# Antibody Fv designs against Cas2, substitution by substitution

The starting design was an antibody Fv modelled against Cas2, a CRISPR-associated endoribonuclease from Clostridiaceae. Residues are numbered sequentially along each chain, and those without a VH or VL label belong to the target.

Target sequence: MIKGIVAYDITNNRYRNRLSKILENYAQRVQYSLFEFELPQDVHNKMLQDIEKLYRSYITYAYNAGNVDELTKSIRIYYMCEGCINKRLIYDYGKGDKKDKFII

Starting design: VH: EVQLQQSGAELVKPGASVKLSCTASGFTYTNHRTHWVKQRPEQGLEWIGRIDQKNGETKYDPKFQGKATITADTSSNSAYLQLSSLTSEDTAVYYCSRDDLNSNLEYWGQGTLVTVSA VL: DIQMTQSPSSLSASLGGKVTITCKASQDIGYLLAWYQHKPGKGPRLLIHYVKYLQPGIPSRFSGSGSGRDYSFSISNLEPEDIATYYCLQRRGTSTFGGGTKLEIK

Folding the sequences together gives this model.
Amino acid sequence: MIKGIVAYDITNNRYRNRLSKILENYAQRVQYSLFEFELPQDVHNKMLQDIEKLYRSYITYAYNAGNVDELTKSIRIYYMCEGCINKRLIYDYGKGDKKDKFII
Amino acid sequence: EVQLQQSGAELVKPGASVKLSCTASGFTYTNHRTHWVKQRPEQGLEWIGRIDQKNGETKYDPKFQGKATITADTSSNSAYLQLSSLTSEDTAVYYCSRDDLNSNLEYWGQGTLVTVSA
Amino acid sequence: DIQMTQSPSSLSASLGGKVTITCKASQDIGYLLAWYQHKPGKGPRLLIHYVKYLQPGIPSRFSGSGSGRDYSFSISNLEPEDIATYYCLQRRGTSTFGGGTKLEIK
Repeated sequence: MIKGIVAYDITNNRYRNRLSKILENYAQRVQYSLFEFELPQDVHNKMLQDIEKLYRSYITYAYNAGNVDELTKSIRIYYMCEGCINKRLIYDYGKGDKKDKFII
Repeated sequence: EVQLQQSGAELVKPGASVKLSCTASGFTYTNHRTHWVKQRPEQGLEWIGRIDQKNGETKYDPKFQGKATITADTSSNSAYLQLSSLTSEDTAVYYCSRDDLNSNLEYWGQGTLVTVSA
Repeated sequence: DIQMTQSPSSLSASLGGKVTITCKASQDIGYLLAWYQHKPGKGPRLLIHYVKYLQPGIPSRFSGSGSGRDYSFSISNLEPEDIATYYCLQRRGTSTFGGGTKLEIK
């Protein structure tokens, strides 16, 4: 199983929504623009193909529109070892996860 | 571990509405979508739709648009299926399910029988 | 919407034998396919996810394969407890069950 996160800062509503829908097939949304995944290798490769196809479409659109700001936006994928994901810390009001939380 | 408890059997008249409940315990950080599935005698399983327990976003199979309404209450860890304008075709067992880390329907409730009878 | 065509609708086989069930999607579902066992009076049971990965506690005599639009599920060394109806489920976007395959053992 390949474990990791996908983070993005895409501001265009249409492309951001399309990316979100792709990621919902493969991963759990944990924040607005942050997804966690745990996938077999062949499924992970399919997710990467879907993301790349969308990103190429987005960059083509942004380039043709002359939108310099959108050309600075990216999608980042970070991988975690099996033991490392179990060490994550989550601060969340009222969440019942057994990780640490702080209420001030 | 996730456990799902569904509300009891319902006997209802045609044209009425019914609301079924599904309450989770042992719920983890990543088990936040509830699905509803219809099973009629001698028919297959049909996916009705799902709801994200945290943000309330829903998706439906087009066959159930207008028939089914899925809602959630995060404070009680519950999801609800409302069926409207009941007909004999709505007589079925209705299951709730929570997805796992891989977005599969891994956890299942015991089922709720709805009988629509004049 | 993605349609799933599951074949056959029913099977009869001998103990110790092997059966194969297929599902065909109306479009590419990108390995987003699972297999379920359903017995009367019980909720469905997840057997295989992502086409070929067995759930914990599922015997290795269950297997799956496929890609794109075409997927297969097999049970080898059939046992009496395998009498059930089997379903594929696609989950790209929305979800769709196949029509089901009722397995009987002679």

VL lay across two helical stretches of the target. VL L32 rested on N25 and Y26, while VL Y31, Y50 and Y53 covered the patch formed by L39, P40 and V43, with salt bridges around the rim. VH paired its K59 with E24 and made a backbone hydrogen bond to Q28. All structures and binding effects described here were predicted by computation, and none was measured.

## Design 1: VH R33F

VH R33, in CDR-H1, only grazed E24 and Q28. Phenylalanine here was predicted to diminish binding sharply, and the complex had no reliable pose. A positive charge near acidic E24 may have mattered more than the light contact suggested.

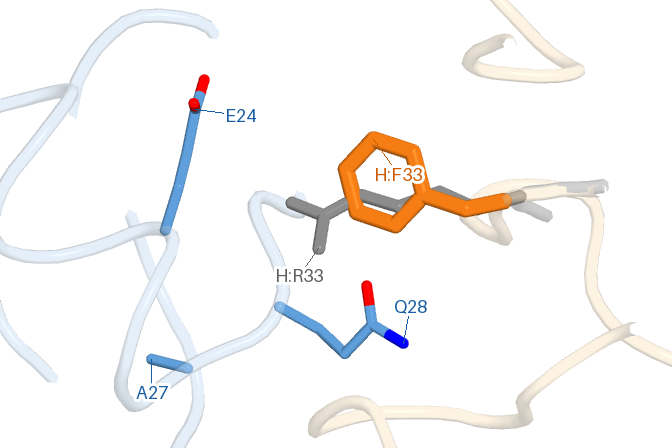
VH R33F overlaid near E24, A27 and Q28, with the old side chain gray, the new one orange and target residues blue. Dashes in these pictures mark polar contacts in a single prediction; the description keeps to bonds found in a majority of the models.

## Design 2: VL G30Y

VL G30, in CDR-L1, made only glancing contact with K46. The tyrosine variant came out far behind the starting design in the prediction and could not be placed with confidence. Possibly the ring did not fit, or the loop needed the backbone freedom of glycine.

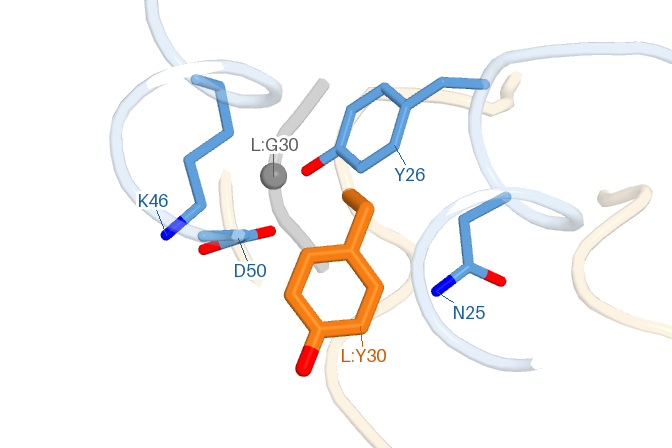
VL G30Y beside N25, Y26, K46 and D50.

## Design 3: VL L32R

VL L32 packed against N25 and Y26 from CDR-L1. Arginine was expected to reduce affinity greatly. No dependable binding mode emerged, perhaps because a long, charged side chain suited this snug site poorly.

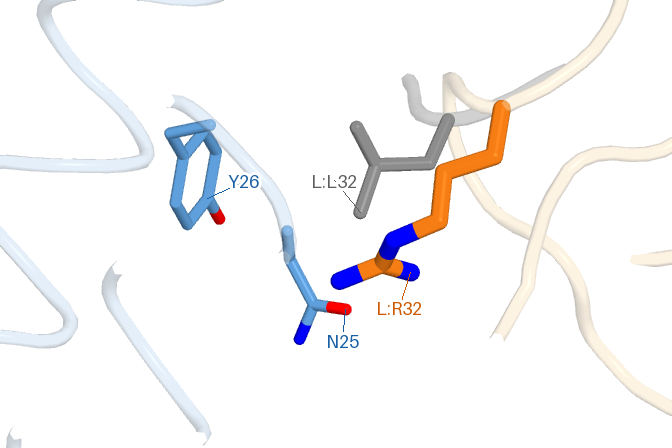
VL L32R next to N25 and Y26.

## Design 4: VL D28K

VL D28, also in CDR-L1, formed a salt bridge with K46. Reversing its charge was predicted to diminish binding and left the pose uncertain. The substitution probably turned an attraction into repulsion between lysines.

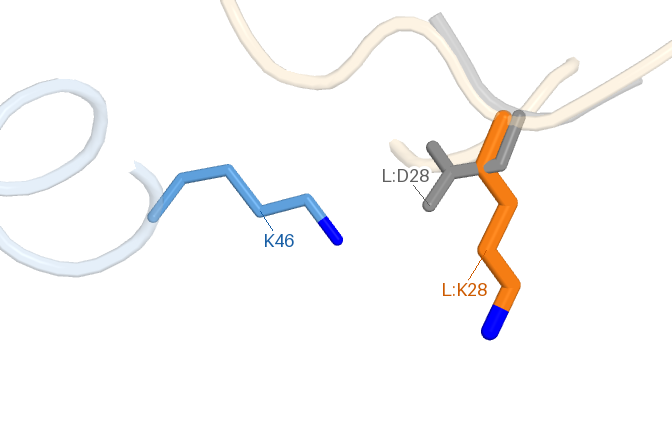
VL D28K overlaid beside K46.

## Design 5: VL Y50R and Y53F

In CDR-L2, VL Y50 lay on L39, P40 and V43, and VL Y53 lay on P40. Together, the substitutions came out far behind in the prediction, with no trustworthy pose. Charge on a hydrophobic patch was the more obvious suspect, but the lost hydroxyl of VL Y53 could also have counted.

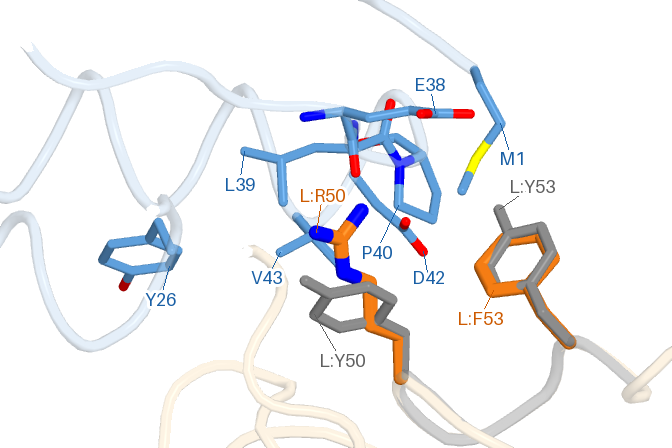
VL Y50R and Y53F overlaid near L39, P40, D42 and V43.

## Design 6: VH N55F

VH N55, in CDR-H2, had no stable contact with the target. Phenylalanine was predicted to boost binding greatly, and this design became the running best.

The ring settled on R29, V30, Q31 and Y32, a strand and the start of the following loop. Neighbouring VH K54 also gained a hydrogen bond to the V30 backbone. Several of these target residues are polar, but their carbon-rich portions can support a flat ring, so the gain likely came from covering previously unused surface.

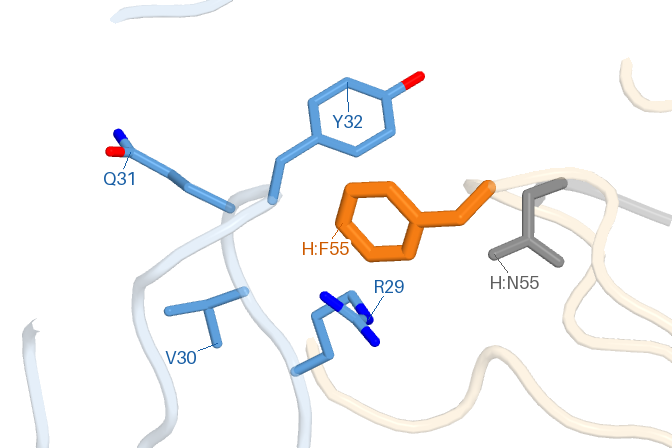
VH N55F with R29, V30, Q31 and Y32.

## Design 7: VH F55L and VL Y31H

In the running best, VH F55 spanned R29 through Y32, and VL Y31 packed against D42, V43 and K46. This pair of substitutions was expected to reduce affinity by a large margin.

The leucine reached only R29 and the histidine only K46. VH Y29 also lost its packing on I90, though VH S103 gained a hydrogen bond to the A27 backbone. Both smaller side chains covered less target, a plausible cause of the drop, but their shares could not be separated.

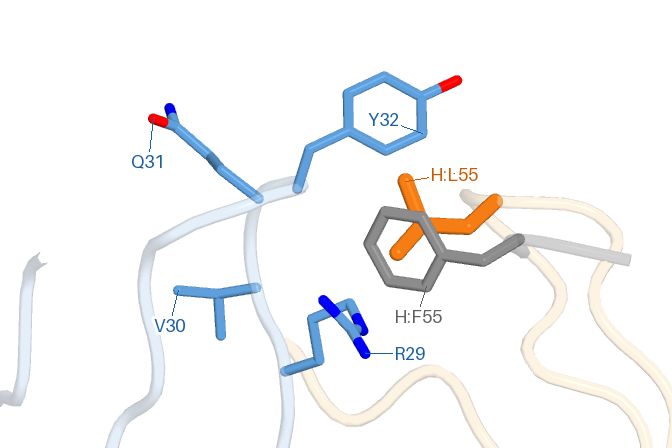
VH F55L against R29, V30, Q31 and Y32.

## Design 8: VH L101I and VL R92D

VH L101, in CDR-H3, just brushed E38. VL R92, in CDR-L3, by now only skimmed N25. The variant came out ahead in the prediction and replaced the running best, carrying both substitutions along with VH F55.

The isoleucine packed along the strand at E36, F37 and E38, and the aspartate hydrogen-bonded to N25, although VH Y29 lost contact with I90. Branching nearer the backbone may have fitted the strand better, and a short acceptor may have suited the asparagine amide. Either could have driven the gain.

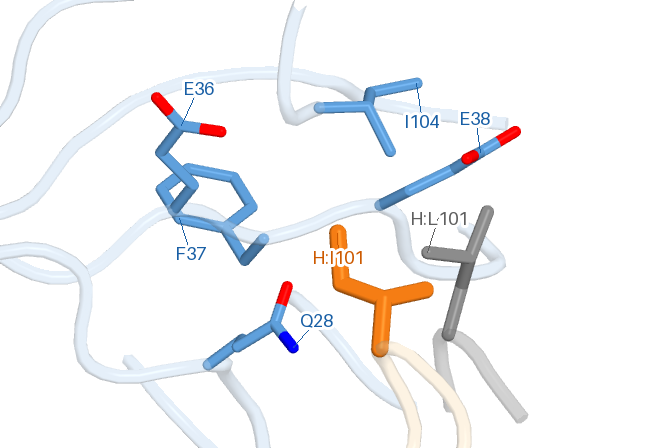
VH L101I near E36, F37 and E38.

## Design 9: VH S103R

VH S103, in CDR-H3, hydrogen-bonded to the E24 backbone. Arginine left predicted binding essentially unchanged, and the running best was kept. The new side chain lay against A27 and Q28, but the serine's bond and the VH K59 salt bridge to E24 disappeared. Gains and losses apparently cancelled.

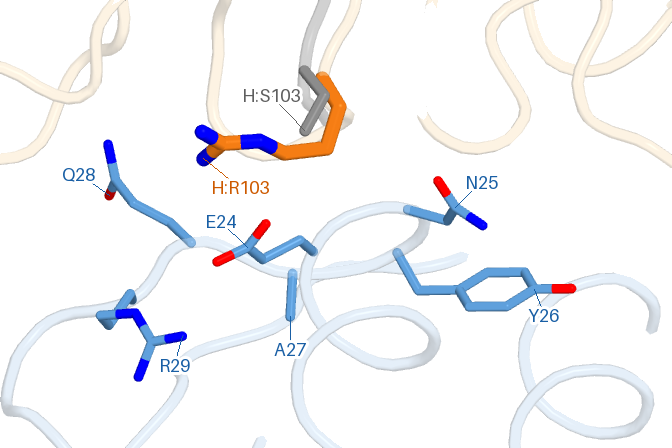
VH S103R among E24, A27 and Q28.

## Design 10: VH F27W and K54R, VL L32P and G93K

VH F27 packed on D97 and shared a backbone hydrogen bond with it. VH K54 bonded to the V30 backbone and formed a salt bridge with target D92. VL L32 rested on N25, to which the VL G93 backbone hydrogen-bonded. In the prediction, the combination fell far behind the running best.

The pose shifted. The tryptophan lay on G96 instead of D97, the arginine kept only the salt bridge, the proline still touched N25, and the lysine found no lasting partner. VH I101 lost F37, while VH Y29 gained packing on V30, R88 and I90. The lost hydrogen bonds may have outweighed that packing, but no single substitution could be blamed.

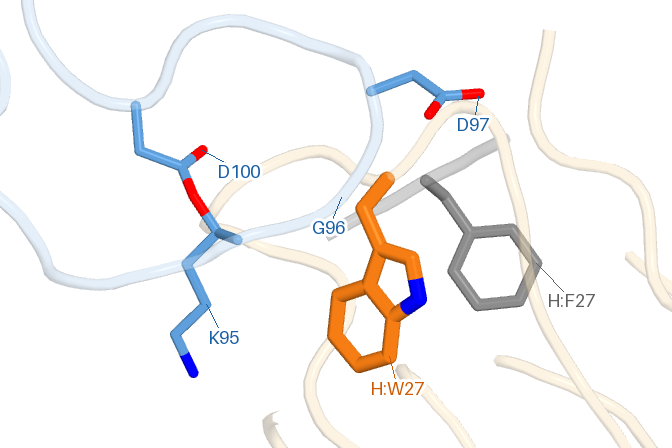
VH F27W near K95, G96, D97 and target D100.

## Design 11: VL L32W

VL L32 sat against N25 in the running best. Tryptophan was expected to reduce affinity, even though it reached Y26 and V43 as well as N25. Across the interface, VH R50 lost its salt bridge to E24 and VH S103 its hydrogen bond to that residue's backbone. The bulky ring may have nudged the helix away from VH.

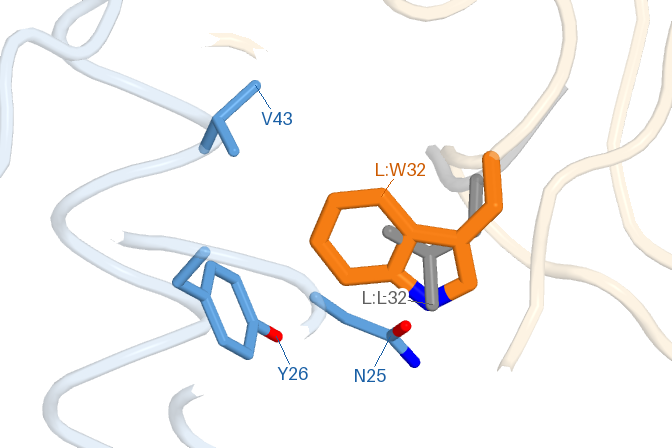
VL L32W with N25, Y26 and V43.

## Design 12: VH K59R and VL Y50V

VH K59 paired with E24 from CDR-H2, and VL Y50 covered L39, P40 and V43. Binding was predicted to diminish severely, and no convincing pose was found. Arginine preserved the charge, so the much smaller valine seemed the likelier cause, though neither was tested alone.

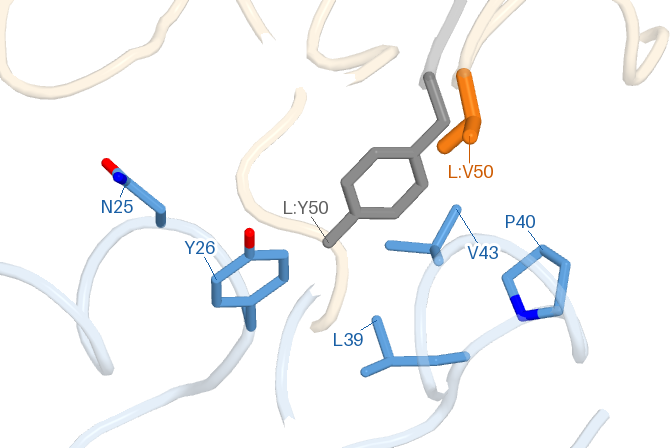
VL Y50V near L39, P40 and V43.

## Design 13: VH T28S, N102W and S103G, VL Y50E

VH T28 lightly touched D97 and target D100, and VH N102 grazed Y26, E38 and L39. VH S103 bonded to the E24 backbone, and VL Y50 lay on its hydrophobic patch. This set came out far behind in the prediction, without a reliable pose. A carboxylate on nonpolar surface and crowding by tryptophan were both possible reasons.

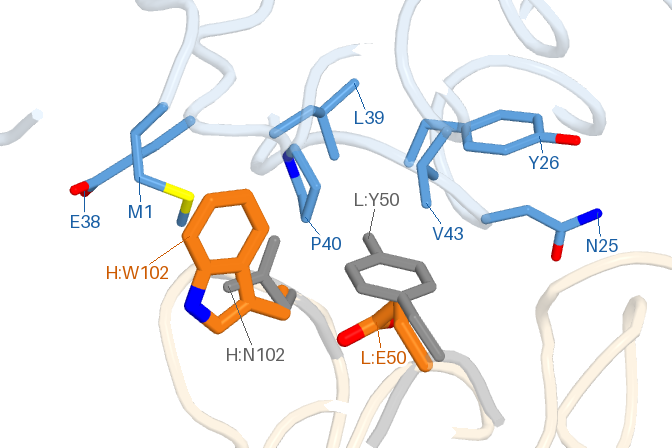
VL Y50E and VH N102W overlaid near Y26, E38, L39, P40 and V43.

## Design 14: VL Y50I, Y53S, R91Y and G93V

VL Y50 covered L39, P40 and V43, while VL Y53 packed on P40 and D42 and hydrogen-bonded to the latter. In CDR-L3, VL R91 and G93 both hydrogen-bonded to N25. A steep reduction in affinity was expected, and the binding mode was unresolved. Removing the CDR-L2 rings while altering the N25 partners probably disturbed too much at once.

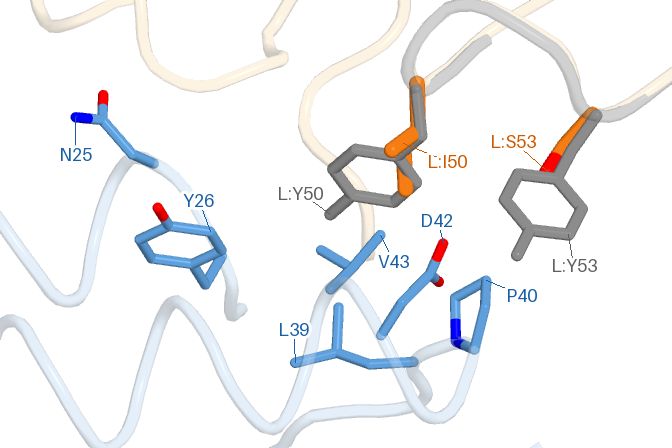
VL Y50I and Y53S overlaid near L39, P40, D42 and V43.

## Design 15: VH H32N, E57I, D100T and N102S

VH H32 hydrogen-bonded to Q28, and VH E57 sat close to the like-charged E24. VH D100 had no persistent contact, and VH N102 skimmed Y26, E38 and L39. The set was predicted to boost binding and became the running best.

The isoleucine packed on R29. The asparagine only grazed Q28, the serine grazed M1 and E38, and the threonine stayed free. New hydrogen bonds linked VH T30 to Q28, VH R33 to the E24 backbone and VL Y31 to D42, while VH S103 lost its bond. Trading repulsion for packing at VH 57 was an appealing explanation, but no variant isolated it.

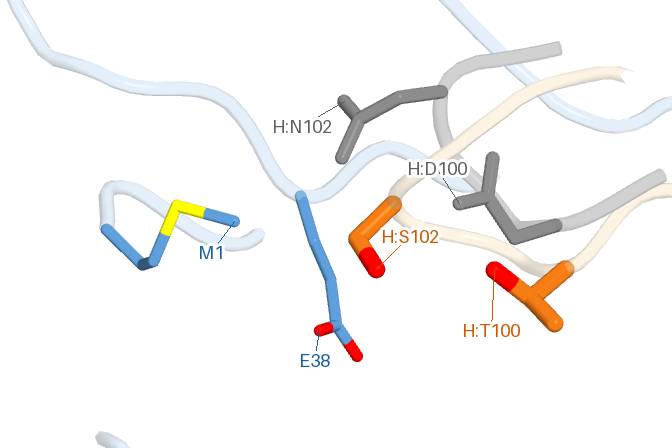
VH N102S and D100T, overlaid with the earlier binder, near M1 and E38.

## What this target wants from a binder

Design 15 was the overall best, far ahead of the start in the prediction and with a confidently modelled interface. It carried VH H32N, N55F, E57I, D100T, L101I and N102S, plus VL R92D.

Final design: VH: EVQLQQSGAELVKPGASVKLSCTASGFTYTNNRTHWVKQRPEQGLEWIGRIDQKFGITKYDPKFQGKATITADTSSNSAYLQLSSLTSEDTAVYYCSRDTISSNLEYWGQGTLVTVSA VL: DIQMTQSPSSLSASLGGKVTITCKASQDIGYLLAWYQHKPGKGPRLLIHYVKYLQPGIPSRFSGSGSGRDYSFSISNLEPEDIATYYCLQRDGTSTFGGGTKLEIK

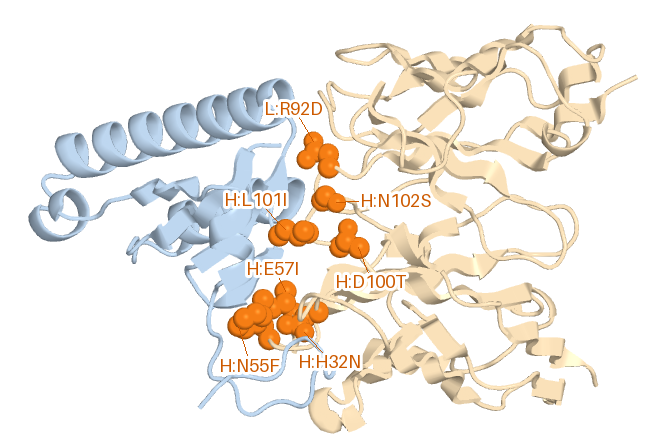
The whole final complex, with the target pale blue, the binder pale orange and side chains that differ from the start as orange spheres.

On VH, the predictions favored an aromatic ring at 55 over the R29 to Y32 stretch, the only gain traced to a single substitution. Isoleucines at VH 57 and 101 added strand packing, though each arrived with other changes. Around E24, the favored arrangement was basic, with VH R33, R50 and K59, and no acid at VH 57.

On VL, the predictions favored tyrosines at 31, 50 and 53 over the surface from L39 to K46, a medium hydrophobic side chain at 32, and hydrogen bonds to N25 from R91, D92 and G93. Complementary charges suited the rim, with VL K52 facing D42 and an acid rather than a base at VL 28.

The predictions argued against bulk at VL 30, arginine or tryptophan at VL 32, and phenylalanine at VH 33. Every design that replaced VL Y50 also lost its modelled pose, although always alongside other substitutions. Extra packing did not pay when it cost the polar contacts to E24.